Mutations in a minibinder against a DUF309 domain-containing protein

The binder covers a largely helical surface of a DUF309 domain-containing protein from Desulfovibrio subterraneus, where aromatic and aliphatic side chains lie among acidic and basic ones. The binder is a 74-residue minibinder of helices and strands.

Target sequence: MTAAGRTAKHAHLSAPLSEAERHLLTDEGIRLWNQGAWFACHEAFEALWMAETEQHRDVYKALIQMAAAMHHAERGNNTGAARLFNRACHLLQMRTTSADAAIGIDLVPALHWLQSVVHIVNEANTTTSPPPFRLKRL

Starting binder sequence: KKLFIKVSKENANEFEDELYKVLDDNGFDFVYFIIPKEGSKSYYFRIRTDDPEAVLEVLKKSEVFKLVKSVEIN

The predicted pose of the binder on its target:
């Protein structure tokens, strides 16, 4: 574990989840994202984030930020959406090569989608809606 | 625990920008979501973090706190 760049430790914000609980929550988060249920999706990935102490915790944070960004976009808050998309993109770019397997989500297409969304938002003065995108299990 | 911060809609983008900066500069690990409240002139920021009391203390010392209408830890 490295604490470089942080003053707070990687502490559990909730009790650790069993492998079965983690698997079910991951499936639920994917399903909710694919249904466009951004608030509920955010809640599912937030629960995973709260229980996680490993380096892939930032992957859950990226997924949380993606859901929050879609929520902002639907409410017409394009500045807020753009900020969160840029942050999520950065977090997924910085993930370890083992993160996708550890999390159980195919994050390569998610990163490619984020990169295109960030490009669109930065060039279109925040008026263009993100294209649809589906998450899937590995 | 969750930290809830109420901010007027007109100040919400400024608050959001400064919130990120202040908390990142102080090394907090956090996520947040704006809780939808129909009919309200304010947005409610729900913040999850490892130390909500410490986050609040840092925010109280920053210039961004002048935008805060109310705070609740719950």
């Amino acid at each position: 574990m490295t604490a470089a760049g942080r003053t707070a430790k990687h502490a559990h914000l909730s009790a650790p989840l069993s492998e079965a609980e983690r698997h079910l929550l991951t499936d639920e988060g994917i399903r909710l994202w694919n249904q466009g249920a951004w608030f509920a999706c955010h809640e599912a990935f937030e629960a995973l984030w709260m229980a996680e102490t490993e380096q892939h915790r930032d992957v859950y944070k990226a997924l949380i930020q993606m859901a929050a960004a879609m929520h902002h976009a639907e409410r017409g808050n394009n500045t807020g959406a753009a900020r969160l998309f840029n942050r999520a993109c950065h977090l997924l770019q910085m993930r370890t090569t083992s993160a996708d397997a550890a999390i159980g989500i195919d994050l390569v297409p998610a990163l490619h989608w984020l990169q295109s969304v960030v490009h669109i938002v930065n060039e279109a003065n925040t008026t263009t809606s993100p294209p649809p995108f589906r998450l899937k299990r590995l | 625990k969750k930290l809830f911060i109420k901010v007027s809609k007109e100040n919400a983008n400024e608050f959001e920008d400064e919130l990120y900066k202040v908390l990142d500069d102080n090394g907090f690990d956090f996520v947040y979501f704006i809780i939808p409240k129909e009919g309200s002139k304010s947005y409610y920021f729900r913040i999850r973090t490892d130390d909500p009391e410490a986050v609040l203390e840092v925010l109280k010392k920053s210039e961004v706190f002048k935008l805060v209408k109310s705070v609740e830890i719950n």

All structures here are modelled, and every effect on binding is a computed judgement of the modelled interface rather than a measurement. Each trial mutates the best binder so far, called the template, and is compared with it.

The first trial, Tyr43→Asn, replaces a ring on the binder's third strand that packs against and hydrogen bonds to target Arg75. The mutation is predicted to be tolerated, and the template stays. Asn43 finds no stable partner, which suggests that the tyrosine's contact contributes little.

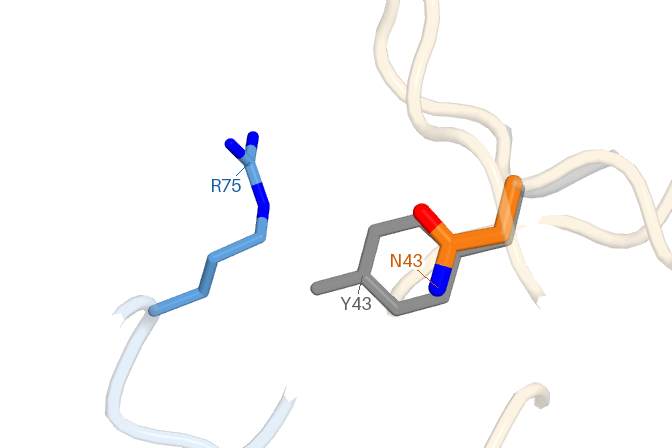
Tyr43→Asn beside target Arg75, with the old side chain gray, the new one orange and target residues blue. Throughout, dashed lines are the polar contacts of just the one model drawn; the text goes by what most predictions agree on, which may be fewer bonds.

Glu18→Gln removes a charge from a position on the binder's first helix that has no lasting target contact. Predicted binding is essentially unchanged, and the mutation is not kept. The glutamine also stays clear of the target, although binder Asn13 picks up a hydrogen bond to target Asn77.

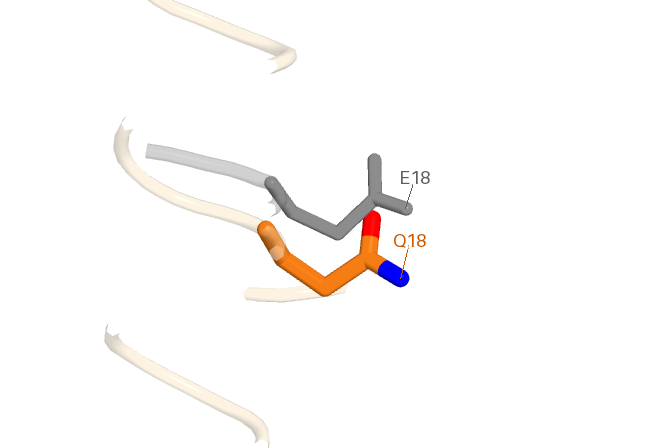
Glu18→Gln, with no target residue near enough to draw.

On the same helix, Glu16→Phe/Asp17→Ser changes two acids that form salt bridges with target Arg83, against which Glu16 also packs. The result is a large predicted loss. The binder can no longer be placed reliably, plausibly because neither new residue offsets the arginine's positive charge.

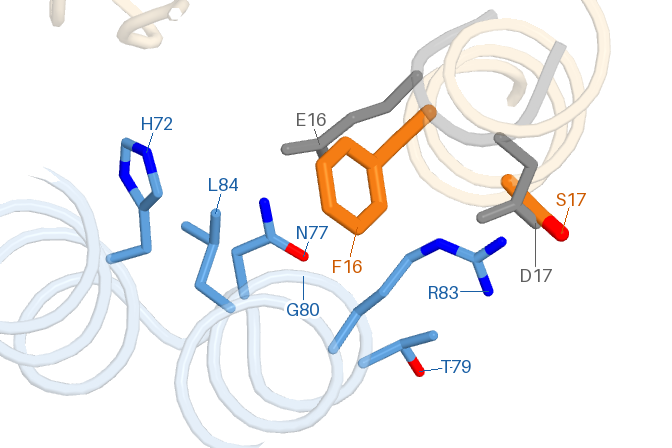
Glu16→Phe/Asp17→Ser near target His72, Asn77, Arg83 and Leu84.

Asn13→Arg/Glu16→Arg/Phe30→His/Val31→Ala spans the helix, a loop and the second strand. In the template, Asn13 grazes target Asn77, Thr79 and Arg83, Glu16 pairs with Arg83, and the Phe30 backbone hydrogen bonds to target Lys61. Val31 rests on target Glu46, Trp49, Lys61 and Ile64. The set is predicted to be severely damaging and yields no dependable pose. Repulsion from Arg83 and a smaller hydrophobic side chain at position 31 could both contribute.

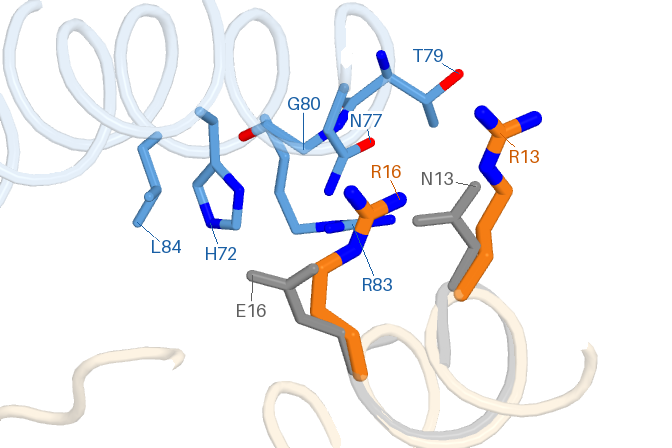
Asn13→Arg and Glu16→Arg, overlaid on the template's pose near target His72, Asn77, Thr79 and Arg83.

Asp17→Glu/Tyr20→Glu lengthens an acid paired with target Arg83 and replaces a ring lying against target Arg87. This is computed to be favorable, and the variant becomes the template. Glu17 packs on Arg83 without the former salt bridge, while Glu20 keeps the packing on Arg87 and forms salt bridges with both arginines. Binder Asn13 also hydrogen bonds to target Asn77. Better charge matching is the likely explanation, though neither mutation is tested alone.

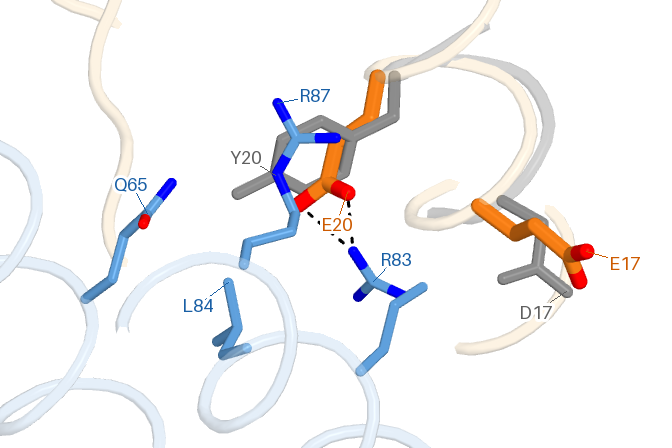
Asp17→Glu/Tyr20→Glu with target Gln65, Arg83, Leu84 and Arg87.

Asn13→Pro/Glu17→Ala alters the helix residues that now hydrogen bond to target Asn77 and pack on target Arg83, respectively. A predicted loss follows. Pro13 has no persistent contact and Ala17 scarcely reaches the arginine. Either loss may matter, and proline, which lacks a backbone NH, may also disturb the helix.

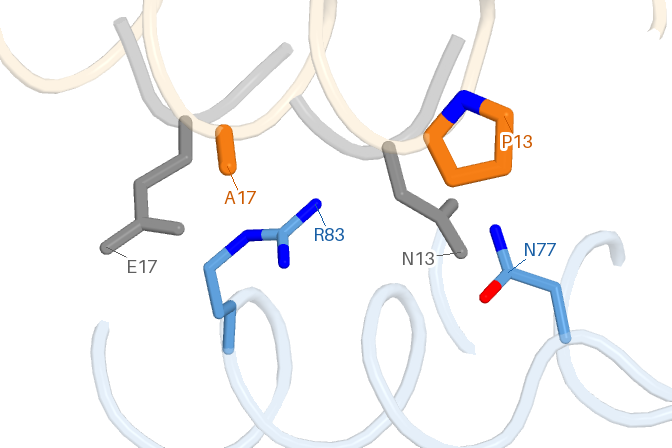
Asn13→Pro/Glu17→Ala beside target Asn77 and Arg83.

Asn13→Leu/Asp51→Pro again changes the partner of target Asn77, along with a loop residue that brushes target Arg6. The pair is computed to be unfavorable. Leucine's side chain cannot hydrogen bond and only skims Asn77, and binder Glu20 stops packing on target Arg87. New packing of Pro51 on target His12 and binder Phe33 on target Trp38 apparently does not compensate.

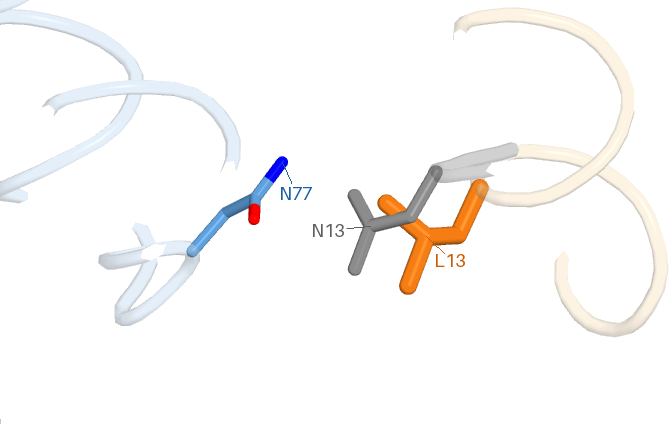
Asn13→Leu next to target Asn77.

The next trial is Glu16→Tyr/Asn26→Leu/Asp29→Asn/Arg48→Glu. Glu16 at this point hydrogen bonds to target His72 as well as pairing with Arg83, whereas Asn26 has no regular partner. Asp29, in a loop, packs on target Trp49 and pairs with Arg57. Arg48, on the third strand, lies against target Glu46 and Met50 and forms a salt bridge with the former. The predicted loss is large, and no reliable pose emerges. Removing these ion pairs while putting an acid opposite Glu46 probably spoils the charge match across the site.

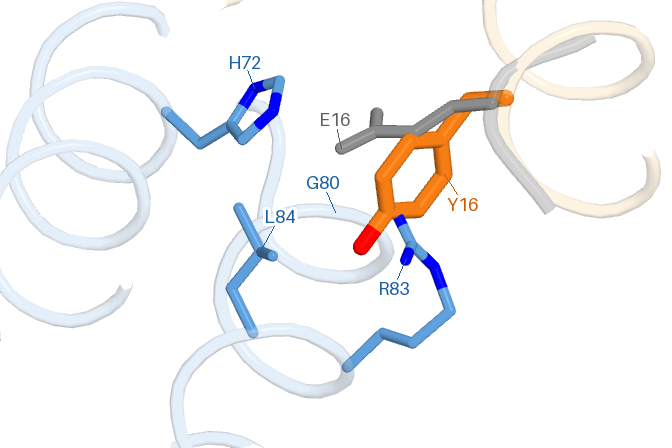
Glu16→Tyr, overlaid on the template's pose among target His72, Gly80, Arg83 and Leu84.

Arg48→Lys changes only the basic residue that contacts target Glu46 and Met50. It is predicted to be damaging. Lysine keeps the salt bridge and packing with Glu46 but loses Met50, so in this template the broader guanidinium group seems to offer useful contact as well as charge.

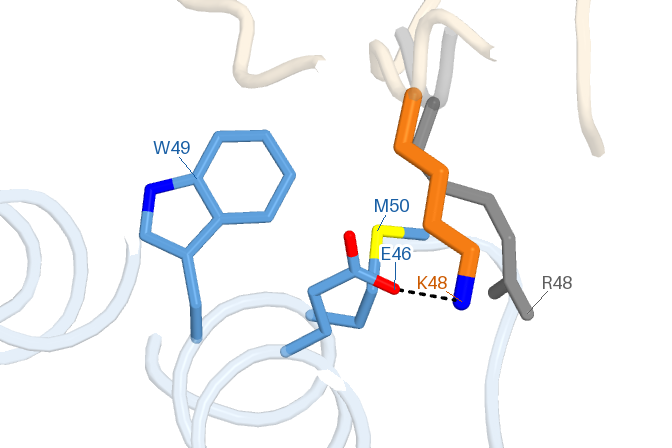
Arg48→Lys with target Glu46, Trp49 and Met50.

Asp24→Glu/Val71→Ala extends a helix acid paired with target Arg87 and trims a fourth-strand residue with no steady target contact. The computed effect is neutral, so the template is retained. Glu24 preserves the salt bridge and Ala71 remains out of contact, suggesting that either acid can serve at position 24.

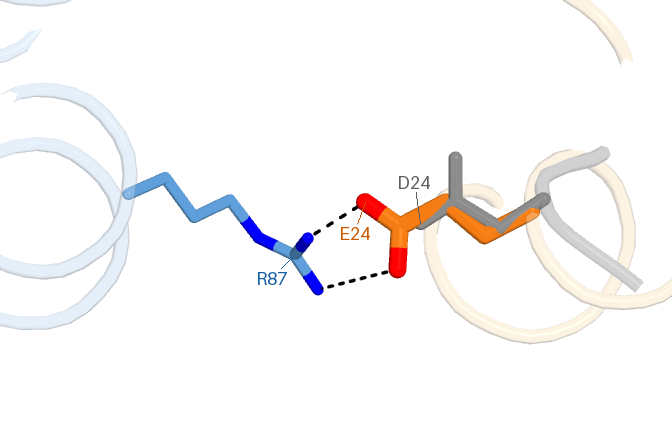
Asp24→Glu beside target Arg87.

Glu16→Ile/Val31→Ala/Ile34→Val/Arg48→Lys affects the acid facing target His72 and Arg83, the valine against target Trp49 and Ile64, an isoleucine packed on His72, and the partner of target Glu46. Together the mutations are computed to be strongly unfavorable. With no trustworthy pose, the cause cannot be assigned, but every variant that replaces Glu16 shares this fate, as do both that carry Ala31.

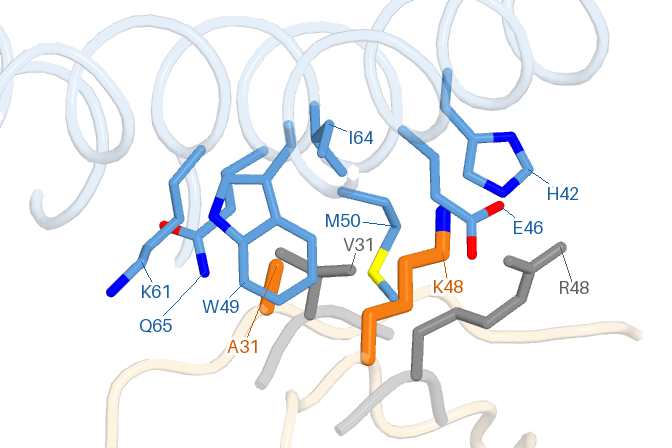
Val31→Ala and Arg48→Lys near target Glu46, Trp49, Met50, Lys61 and Ile64.

Phe33→Met replaces a second-strand ring nestled among target Phe39, His42, Ala68 and His71. The outcome is a predicted loss. Methionine touches the same residues, while binder Tyr43 stops packing on target Arg75. The contacts alone explain little, but a rigid, flat ring may fit these aromatic neighbors better than a flexible chain.

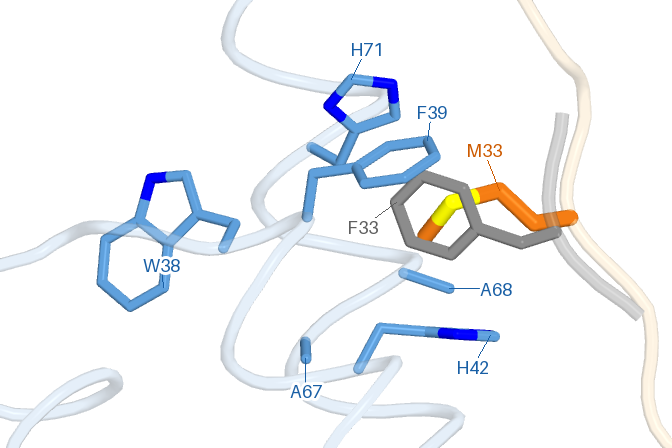
Phe33→Met among target Trp38, Phe39, His42, Ala68 and His71.

Glu20→Ile/Asp24→Asn/Asp29→Glu/Phe33→Lys changes the acids paired with target Arg83, Arg87 and Arg57, and the ring beside target Phe39 and His71. This combination is predicted to be highly damaging, leaving the binder's placement uncertain. Likely costs include the loss of negative charge opposite Arg87 and a charged amine in the aromatic pocket.

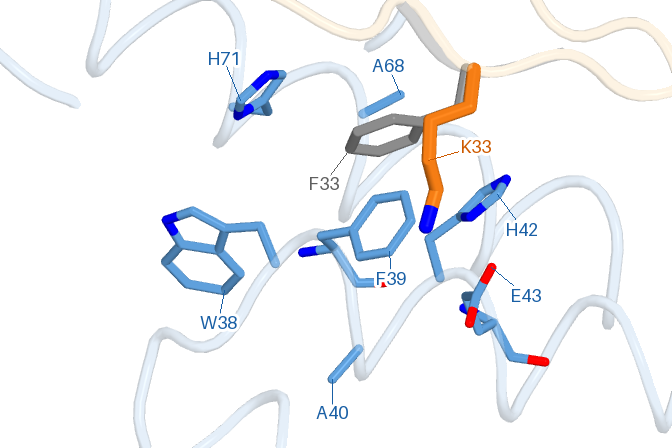
Phe33→Lys, overlaid on the template's pose near target Trp38, Phe39, His42, Ala68 and His71.

Asn26→Met/Phe33→Met combines a helix position that lacks a stable partner with the ring in that same pocket. The pair is computed to be unfavorable. Met26 merely grazes target Arg6, Met33 keeps the phenylalanine's neighbors, and binder Pro36 takes over from Tyr43 in packing on target Arg75. Since Phe33→Met is a predicted loss by itself, it probably accounts for this result.

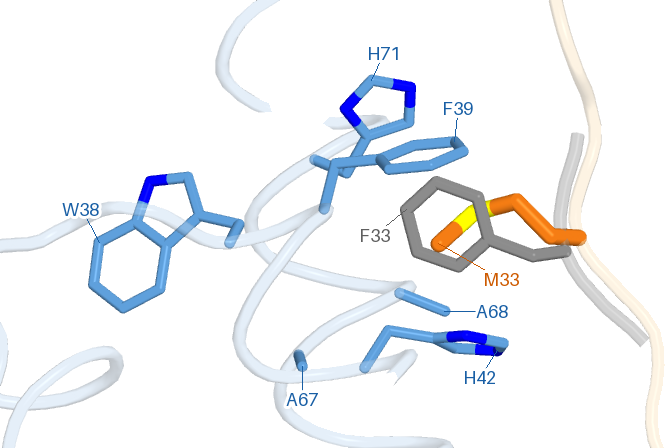
Phe33→Met with target Trp38, Phe39, His42, Ala68 and His71.

Asp29→Gly/Asp50→Asn alters two loop acids. The first packs on target Trp49 and pairs with Arg57, and the second lightly touches target His10 and Leu13. A large loss is predicted. The binder shifts, and both new residues make only glancing contacts. Along the helix, Asn13 and Glu16 turn to target Arg83 and Arg87, giving up their hydrogen bonds to Asn77 and His72, and Glu20 loses its salt bridge to Arg83. Asp29 may therefore help hold the whole binder in register, although its role is not isolated.

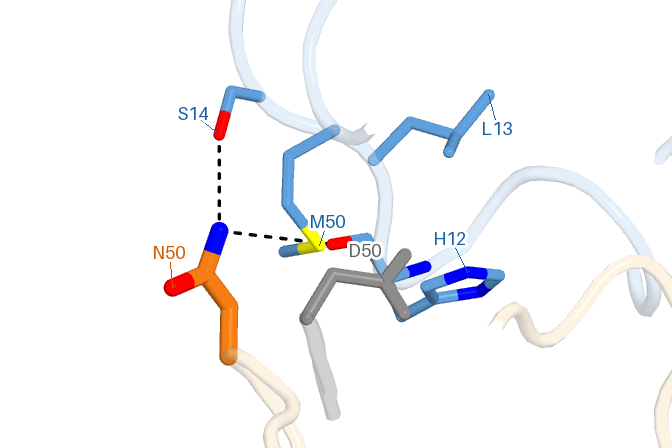
Asp50→Asn near target His12, Leu13, Ser14 and Met50, with the template laid onto the new pose.

Tyr32→Phe/Phe33→Thr changes adjacent strand residues, one in marginal contact with target His42, Arg83 and Leu84, the other seated in the aromatic pocket. The prediction is a loss. The pose moves, Phe32 only brushes His42, and Thr33 packs on His42 alone. A short, branched side chain probably leaves the pocket underfilled.

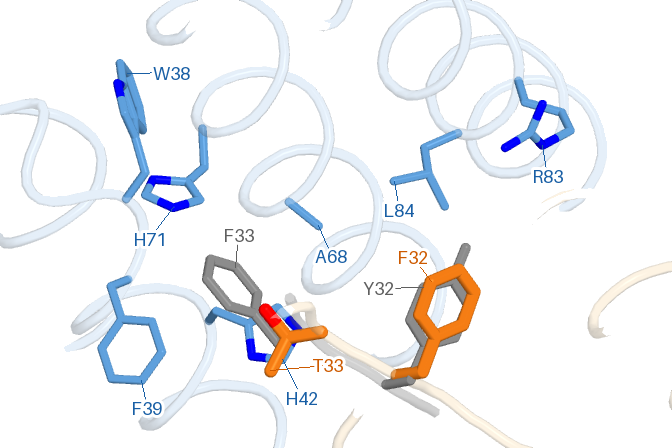
Tyr32→Phe/Phe33→Thr near target Phe39, His42, His71, Arg83 and Leu84.

Ala12→Glu places an acid at a first-helix position with no sustained target contact. It brings a large predicted gain and gives the new template. Glu12 forms a salt bridge with target Arg75 and a hydrogen bond with Asn77, partners that alanine could not engage. Nearby, binder Asn13 packs on target Thr79, and Glu17 replaces Glu16 in pairing with Arg83. The added carboxylate appears to anchor this end of the helix and extend the interface.

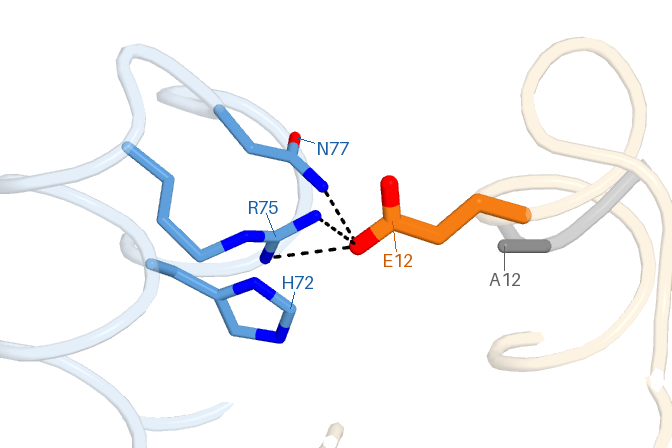
Ala12→Glu with target His72, Arg75 and Asn77.

Lys2→His/Ile34→Val/Arg48→Lys/Thr49→Ser falls on the strands and an adjoining loop. Lys2 has no steady partner, while Ile34 packs on target His72 and hydrogen bonds through its backbone to His71. Arg48 contacts target Glu46 and Met50, and Thr49 grazes target Leu13. The set is predicted to be advantageous and is carried forward. His2 packs on and hydrogen bonds to Glu46, Val34 preserves the isoleucine's contacts, and Ser49 touches the target only lightly. Lys48 gives up the salt bridge but packs on target Glu46, Trp49 and Met50, and the backbone of binder Tyr32 gains a hydrogen bond to target His42. Arg48→Lys was unfavorable alone in an earlier template, so its effect may depend on its neighbors, perhaps His2. No single mutation can be credited.

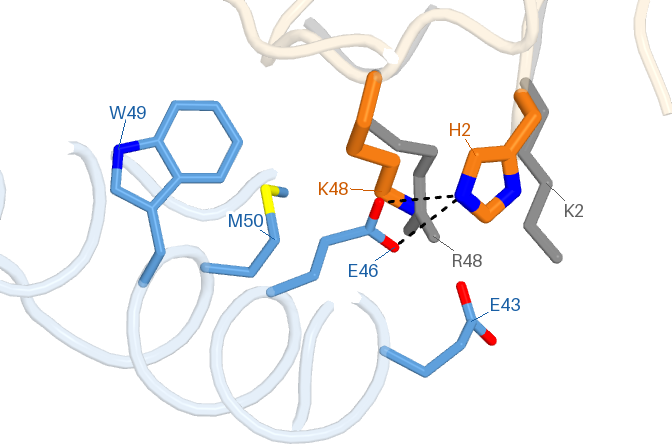
Lys2→His and Arg48→Lys with target Glu43, Glu46, Trp49 and Met50.

This variant is the best design overall, with a confidently modelled interface and a large predicted gain over the start. It carries Lys2→His/Ala12→Glu/Asp17→Glu/Tyr20→Glu/Ile34→Val/Arg48→Lys/Thr49→Ser.

Final binder sequence: KHLFIKVSKENENEFEEELEKVLDDNGFDFVYFVIPKEGSKSYYFRIKSDDPEAVLEVLKKSEVFKLVKSVEIN

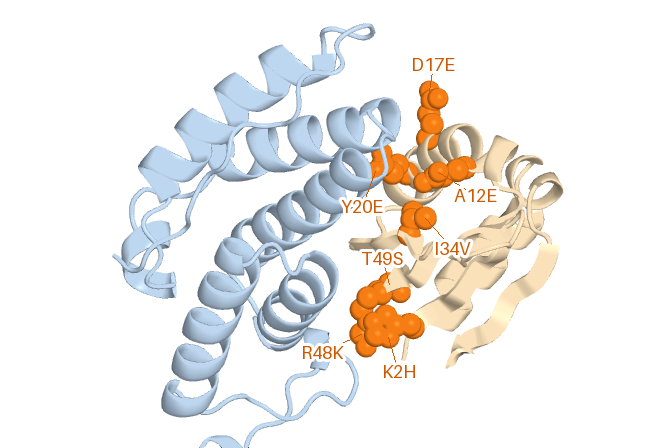
The final complex, with the target pale blue, the binder pale orange and side chains that differ from the start as orange spheres.

Against this target, the predictions favor a binder with an acidic helix face. Glu12 reaches target Arg75 and Asn77, Glu16 meets His72, and Glu17, Glu20 and an acid at position 24 cover Arg83 and Arg87. A hydrogen-bonding Asn13 suits target Asn77. The second strand supplies the hydrophobic contacts, with Val31 against target Trp49 and Ile64, an aromatic ring at position 33 among Trp38, Phe39, His42, Ala68 and His71, and valine or isoleucine at position 34 against His72. Binder Asp29 complements target Arg57 and Lys61, while the target's acidic Glu43 and Glu46 are met by binder Arg46, with His2 and a long basic side chain at position 48 beside Glu46.

Binder positions 18 and 43 appear permissive. The clearest thing to avoid is trading Phe33 for a flexible, small or charged residue. On the evidence of combined mutations, the predictions also disfavor removing the acids at positions 16, 20 and 29, shrinking Val31, and placing like charges opposite target Arg83 or Glu46.